The site on this BON domain protein from Anatilimnocola aggregata posed a problem of mixed chemistry. Its helical face carried acidic, basic and amide side chains around a few small nonpolar patches, and next to it lay a strand with backbone groups available for hydrogen bonding. A binder had to cover this surface while compensating its polar groups for the water they lost.

Target sequence: MKSSAPMRTMVNEADAELAHQVKRSLNTNRSGFQRIDVQVDAGAVRLTGLVRSYFLRQVAVSITKQVSGVRQVLDELAVDCNEGAHCTH

Starting nanobody (VHH): QVKLQQSGGGLVQPGGSLRLSCAASESISGLSFMGWYRQAPGNQRELVATIGSGGGTDYADSVKGRFTISRDNAKNTVYLQMNNLEPGDTAVYYCNLLKITRSARVDDYWGQGTQVTVSS

Modelled complex:
Amino acid sequence: MKSSAPMRTMVNEADAELAHQVKRSLNTNRSGFQRIDVQVDAGAVRLTGLVRSYFLRQVAVSITKQVSGVRQVLDELAVDCNEGAHCTH
Amino acid sequence: QVKLQQSGGGLVQPGGSLRLSCAASESISGLSFMGWYRQAPGNQRELVATIGSGGGTDYADSVKGRFTISRDNAKNTVYLQMNNLEPGDTAVYYCNLLKITRSARVDDYWGQGTQVTVSS
Repeated sequence: MKSSAPMRTMVNEADAELAHQVKRSLNTNRSGFQRIDVQVDAGAVRLTGLVRSYFLRQVAVSITKQVSGVRQVLDELAVDCNEGAHCTH
Repeated sequence: QVKLQQSGGGLVQPGGSLRLSCAASESISGLSFMGWYRQAPGNQRELVATIGSGGGTDYADSVKGRFTISRDNAKNTVYLQMNNLEPGDTAVYYCNLLKITRSARVDDYWGQGTQVTVSS
């Protein structure tokens, strides 16, 4: 477990705190973000899962970018417009 | 899957105290964050307090100095001590567990909810 120990051990704890902060920010916002999955790797935040509109997708990405320590946001969210008329850009 | 069993809560007068408990069905000694959210009728869910596996805590401004979150990893349980309760603290309180995988994916679990009512 010397200096050659996997970097993931230290990065995992920092990434874990970042994932927590992102998820906390999404959880304390609009209820439409509960189906967003968060994964962090070396400060890059991947968002997957489902949002109800393109507007909400942009809001979720914006919230995530504002969290301290986020280096990059990988937006892989799917948009599920219940009806086509609700999907506005 | 992890089950979160909440207990505590109930009716209390303003200025009173309550202690909420949330026990997890699996170990919480790994990288994890536990916390409490609350939701009053007609309002969105709001964060109350969180505690990480390393013991770091964070509180909503509205509860700082009155509420204390703690965890007992040996019992897989998180507690919320609520002192000097106010009518505005009336809500359903939900326990939340965020388990963090080695790839920093979040596994998200919620308790069933516990009613807290602060009323004269």

All structures and outcomes here were computed, and none was checked by experiment. Residues are numbered sequentially along each chain, not by an antibody scheme. Each variant was built on the running best, initially the starting nanobody, and compared with it.

## Variant 1: D108Q

Asp108, in the binder's CDR3, packed against the target's Lys23 and formed a salt bridge with it. With D108Q in place, predicted binding was weaker than for the running best. The variant could not be placed reliably on the target. Glutamine is neutral, so losing the charge pair was the likely cost in this background.

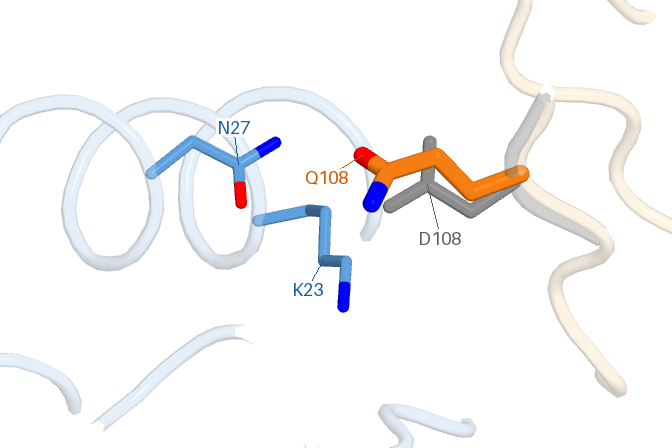
D108Q laid onto the earlier pose near Lys23 and Asn27, with the old side chain gray, the new one orange and target residues blue. Throughout, dashed lines are the polar contacts of just the one model drawn; only those that persist from model to model count as bonds in the text.

## Variant 2: F33P

Phe33, in CDR1, rested against the target's His20. Predicted affinity after F33P was reduced, and no dependable binding mode emerged. Proline probably gave up the aromatic contact with the histidine while also constraining the backbone.

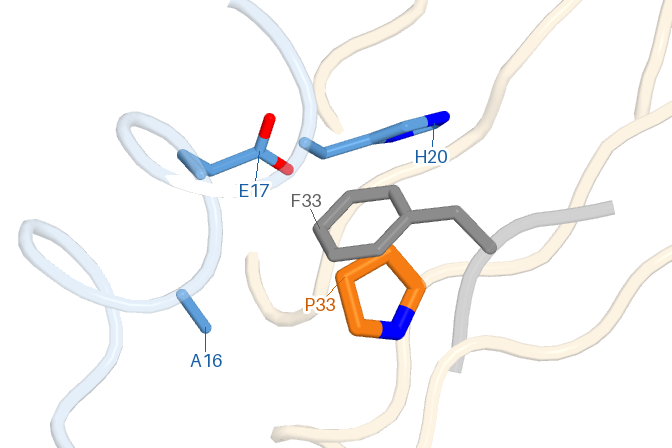
F33P with the target's Ala16, Glu17 and His20.

## Variant 3: F33M+I100F+S103K

Besides Phe33 on His20, this variant changed two CDR3 residues: Ile100, which touched the target's Ala16, and Ser103, which hydrogen-bonded to its Gln39. Versus the running best, it was probably the weaker binder. Its placement was uncertain, and the lost ring, the added bulk and the new charge could not be judged separately.

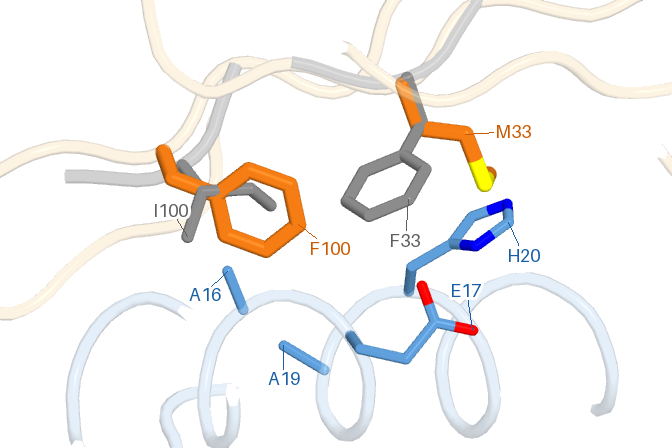
F33M and I100F on the earlier pose, near the target's Ala16, Glu17 and His20.

## Variant 4: F33N

With F33N replacing the ring that lay on the target's His20, modelled binding was weaker than for the running best. No convincing complex was found. Asparagine can form hydrogen bonds, but it likely offered too little reach and surface to stand in for phenylalanine.

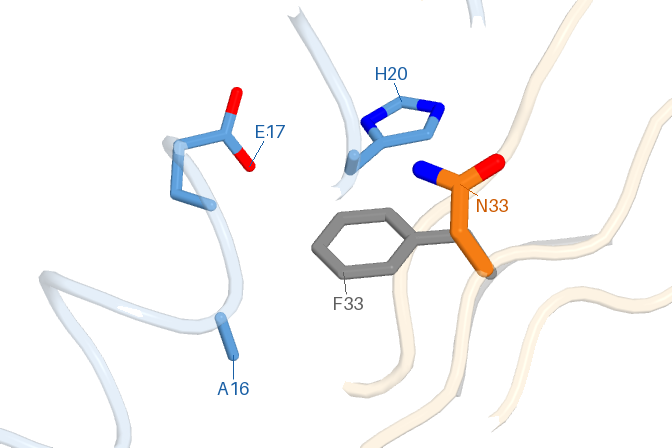
F33N overlaid on the earlier pose beside the target's Ala16, Glu17 and His20.

## Variant 5: F33I+D58E+D108A

Phe33 covered the target's His20, while Asp58 in CDR2 and Asp108 formed salt bridges with its Arg24 and Lys23, respectively. Expected affinity after F33I+D58E+D108A fell, with no trustworthy pose. Removing a ring, lengthening one acid and deleting another were all plausible causes.

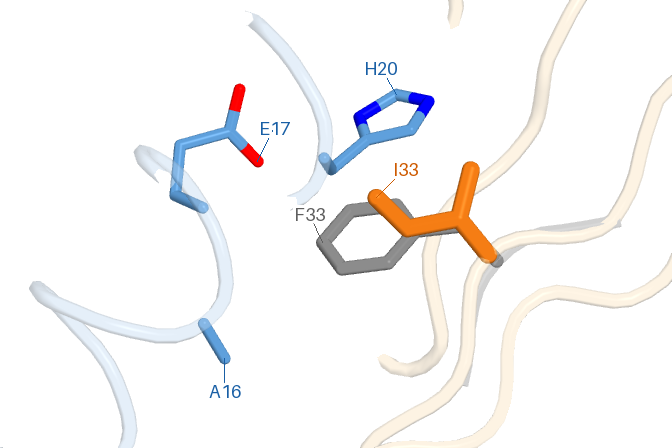
F33I on the earlier pose, with the target's Ala16, Glu17 and His20.

## Variant 6: A104E

Ala104, in CDR3, packed against the target's Asp15 and Val40, and its backbone hydrogen-bonded to that of Val40. The A104E variant was predicted to be a weaker binder than the running best, and its position was unresolved. A carboxylate here would probably be repelled by Asp15 and poorly solvated beside Val40.

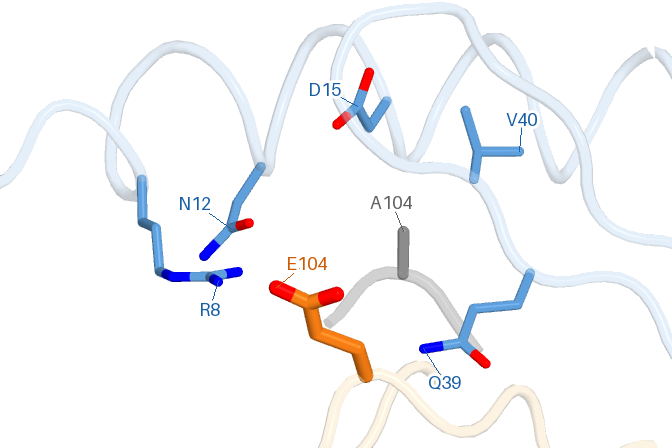
A104E laid onto the earlier pose near the target's Asp15, Gln39 and Val40.

## Variant 7: F33Y+S103R+D108Q

The binder's Phe33 packed on His20, its Ser103 bonded to Gln39, and its Asp108 paired with Lys23. With F33Y+S103R+D108Q in place, predicted binding was stronger, and this became the running best.

Tyr33 stayed on His20 and added a hydrogen bond to the target's Glu17, presumably through its hydroxyl. Arg103 kept only the backbone hydrogen bond to Gln39. Gln108 still packed on Lys23, but exchanged the salt bridge for hydrogen bonds to the target's Asn27 and the backbone of Gln34. No single mutation could be credited. Because D108Q alone had fared worse, this was a reminder that a mutation's effect can depend on what accompanies it.

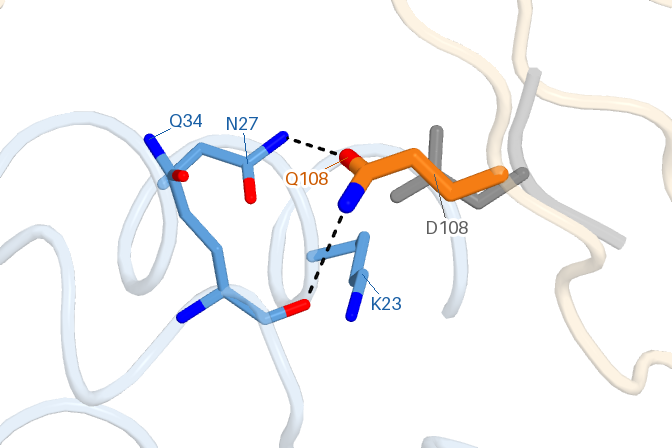
D108Q with the target's Lys23, Asn27 and Gln34.

## Variant 8: N96L

Asn96, at the base of CDR3, only grazed the target's Asn27. Computed affinity after N96L dropped sharply, and the complex was poorly defined. So light a contact did not explain the loss, though the asparagine may have supported the binder's own loop.

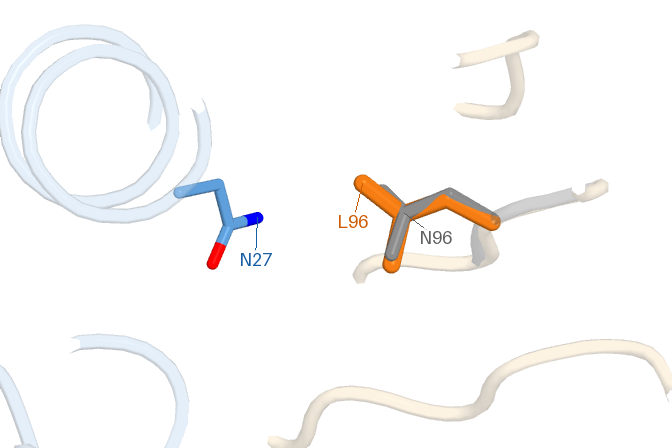
N96L overlaid on the earlier pose beside the target's Asn27.

## Variant 9: I100P

The binder's Ile100 made a nonpolar contact with the target's Ala16. Versus the running best, the I100P variant was probably a far weaker binder, with no reliable pose. Proline may have both shortened that contact and distorted CDR3.

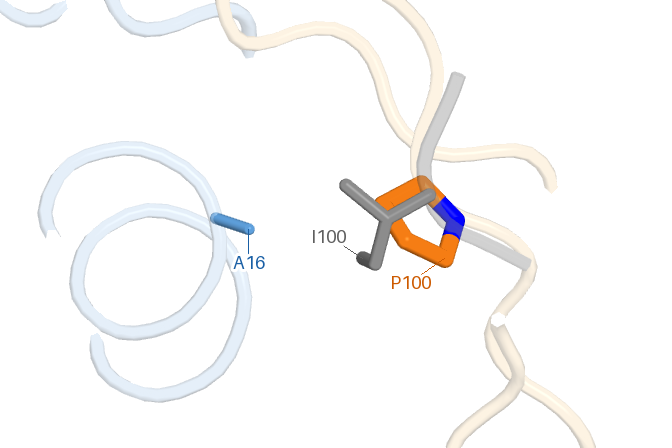
I100P on the earlier pose, next to the target's Ala16.

## Variant 10: V106P

Val106, in CDR3, packed against the target's Ala19, Lys23 and Val38, and paired backbone to backbone with Val38. With V106P in place, modelled binding was much weaker, and no clear arrangement emerged. Proline lacks a backbone NH, so it probably disrupted the pairing with the target's strand.

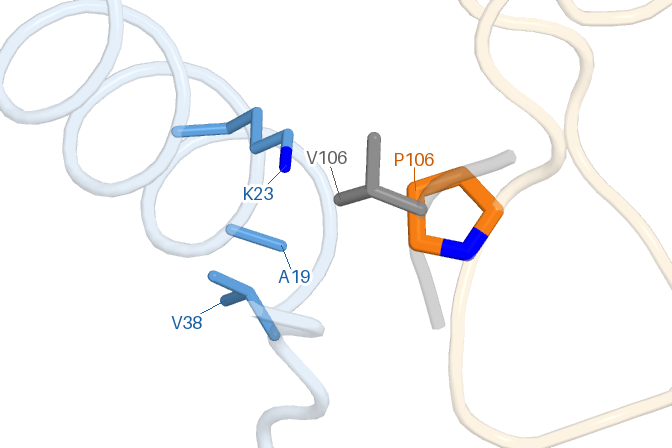
V106P laid onto the earlier pose near the target's Ala19, Lys23 and Val38.

## Variant 11: L31G+Y33F+A104G

Leu31, in CDR1, touched the target's Val11 and Ala16. Tyr33 engaged His20 and Glu17, and Ala104 lay against Asp15 and Val40. Predicted affinity after L31G+Y33F+A104G was greatly reduced, with no credible placement. Each mutation removed atoms from the interface and the glycines added flexibility, so the cause could not be narrowed down.

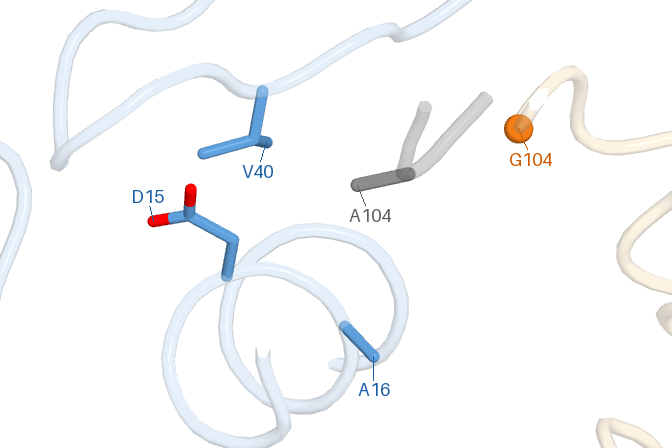
A104G on the earlier pose, with the target's Asp15, Ala16 and Val40.

## Variant 12: I100E

I100E put an acid where the binder's isoleucine had met the target's Ala16. This variant was expected to bind far more weakly than the running best, and it found no settled position. Alanine's methyl group offers a charge nothing in return for lost water, which suggested that this spot needed a nonpolar partner.

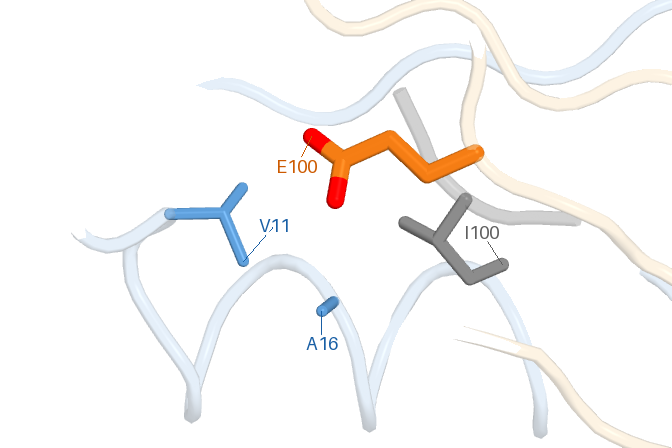
I100E overlaid on the earlier pose near the target's Val11 and Ala16.

## Variant 13: Y33A+T50S+R102K

Tyr33 contacted the target's His20 and Glu17. Thr50 in CDR2 just brushed His20 and Arg24, as Arg102 in CDR3 did Val11. With Y33A+T50S+R102K in place, computed binding was much weaker and the pose unreliable. Losing the tyrosine was the most obvious suspect, but the two conservative changes could not be cleared.

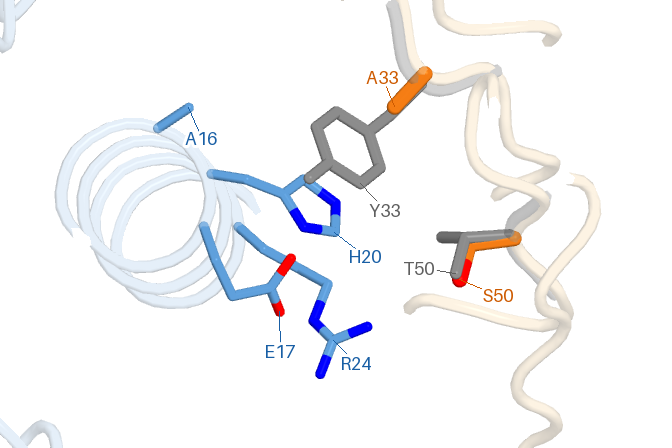
Y33A and T50S on the earlier pose, with the target's Glu17, His20 and Arg24.

## Variant 14: L98V

Leu98, in CDR3, leaned against the target's Lys23. Predicted affinity after L98V fell steeply, leaving no well-supported complex. Lysine's hydrocarbon stem is a useful packing surface, and valine, shorter and branched nearer the backbone, may have been unable to reach it.

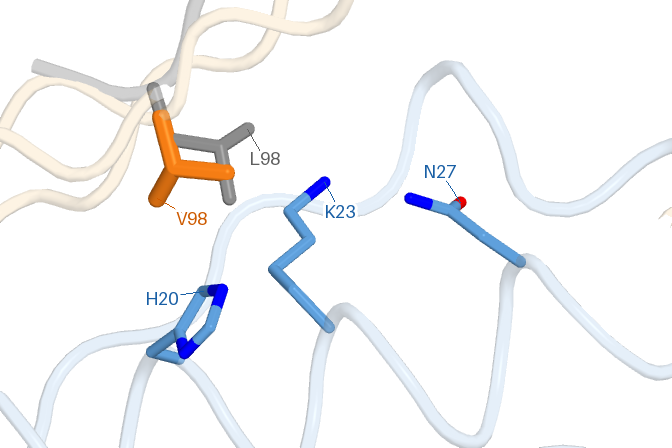
L98V with the target's His20, Lys23 and Asn27.

## Variant 15: A104V

The binder's Ala104 sat against the target's Asp15 and Val40, with a backbone hydrogen bond to the latter. Versus the running best, the A104V variant was probably the stronger binder, and it was carried forward.

Val104 kept the same partners and the backbone bond, so no new contact accounted for the gain. Valine may have filled the space more snugly without the charge that glutamate had brought. Its preference for extended backbone conformations may also have steadied the strand pairing.

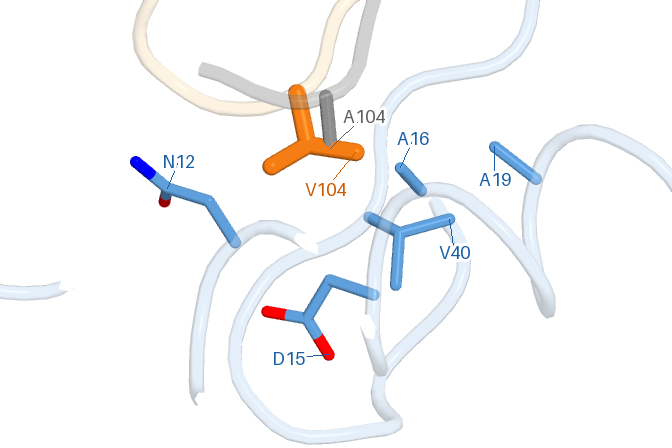
A104V among the target's Asp15, Ala16, Ala19 and Val40.

## Variant 16: Y33R+L98M+R103P

Tyr33 now packed on the target's Ala16 and His20 and bonded to both the side chain and backbone of Glu17. Leu98 touched His20 and Lys23, and Arg103 made a backbone hydrogen bond to Gln39. With Y33R+L98M+R103P in place, predicted binding was far weaker, and the binder could not be positioned with confidence. Altered packing on the helix or a proline beside the strand could each have contributed.

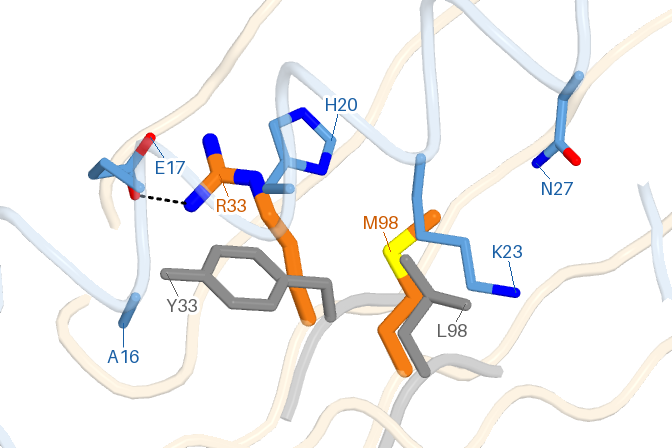
Y33R and L98M with the target's Glu17, His20 and Lys23.

## Variant 17: L98W+R105S+V106S

In CDR3, Leu98 lay on the target's His20 and Lys23, Arg105 on Gln39, and Val106 on Val38, with which it also paired through the backbone. Modelled affinity after L98W+R105S+V106S was much lower, with no dependable pose. Tryptophan may have crowded the helix, or the serines may have left the strand poorly covered.

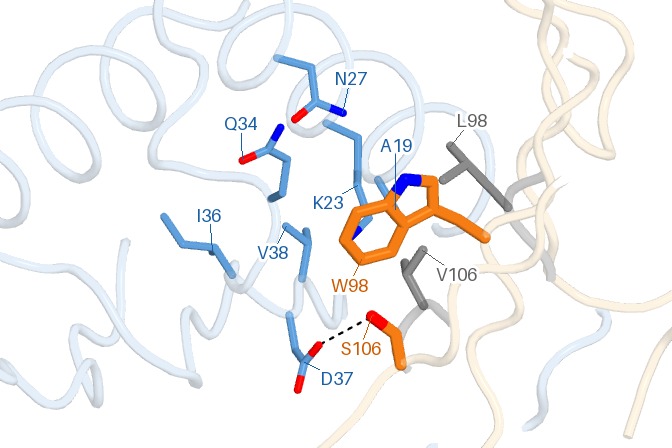
L98W and V106S near the target's Ala19, Lys23, Asn27 and Val38.

## Variant 18: Y33R

Here only Tyr33 changed, at its seat on the target's Ala16, Glu17 and His20. The Y33R variant was predicted to be a far weaker binder than the running best, and its placement was doubtful. Arginine could in principle pair with Glu17, but its flexible chain apparently could not replace a rigid ring that both packed and hydrogen-bonded.

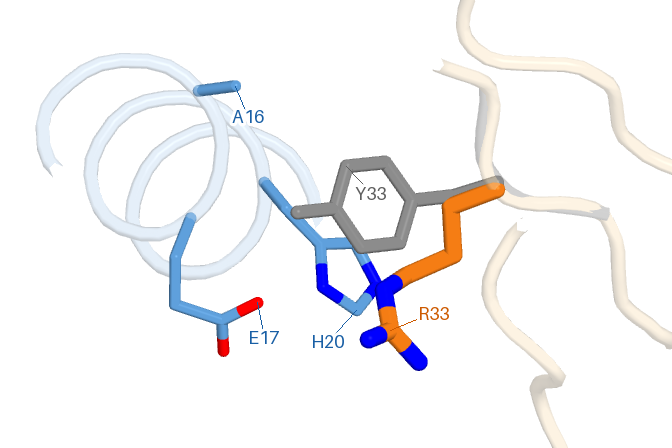
Y33R laid onto the earlier pose beside the target's Ala16, Glu17 and His20.

## Variant 19: T50D

The binder's Thr50 made only glancing contact with the target's His20 and Arg24. With T50D in place, predicted binding was stronger, and the variant became the running best.

Asp50 hydrogen-bonded to His20 and formed a salt bridge with Arg24, which the binder's Asp58 also engaged. The gain likely came from placing a short acid where a hydrogen-bond donor and a positive charge were already within reach.

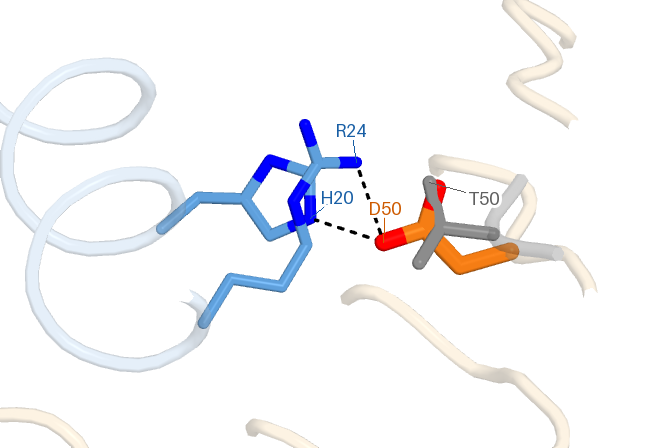
T50D with the target's His20 and Arg24.

## What the predictions favored

The best design overall carried F33Y+T50D+S103R+A104V+D108Q. It was predicted to bind far better than the start, although its modelled interface was only moderately confident.

Final sequence: QVKLQQSGGGLVQPGGSLRLSCAASESISGLSYMGWYRQAPGNQRELVADIGSGGGTDYADSVKGRFTISRDNAKNTVYLQMNNLEPGDTAVYYCNLLKITRRVRVDQYWGQGTQVTVSS

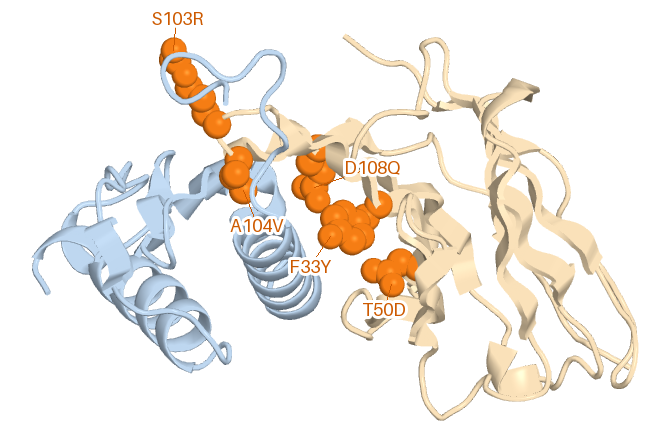
The final complex, with the target pale blue, the binder pale orange and side chains that differ from the start as orange spheres.

On the target's helical face, the predictions favored an aromatic ring at binder position 33, ideally a tyrosine able to cover His20 and bond to Glu17. They favored acids at 50 and 58 facing Arg24, and aliphatic side chains at 98 and 100, with leucine against His20 and Lys23 and isoleucine against Ala16. Gln108 served Lys23, Asn27 and Gln34, but was favored only in combination. Leu31 and the framework residues Tyr37, Leu47 and Trp110 added packing that was never tested individually.

Along the target's strand, the predictions favored a CDR3 whose backbone paired with Val38, Gln39 and Val40, with valines at binder positions 104 and 106. The binder's Arg102 remained close to the target's Arg8, a possible repulsion left unresolved. The changes to avoid were prolines at contact positions, acids facing Ala16 or Asp15, a shorter side chain at 98, leucine at 96, and loss of the ring at 33.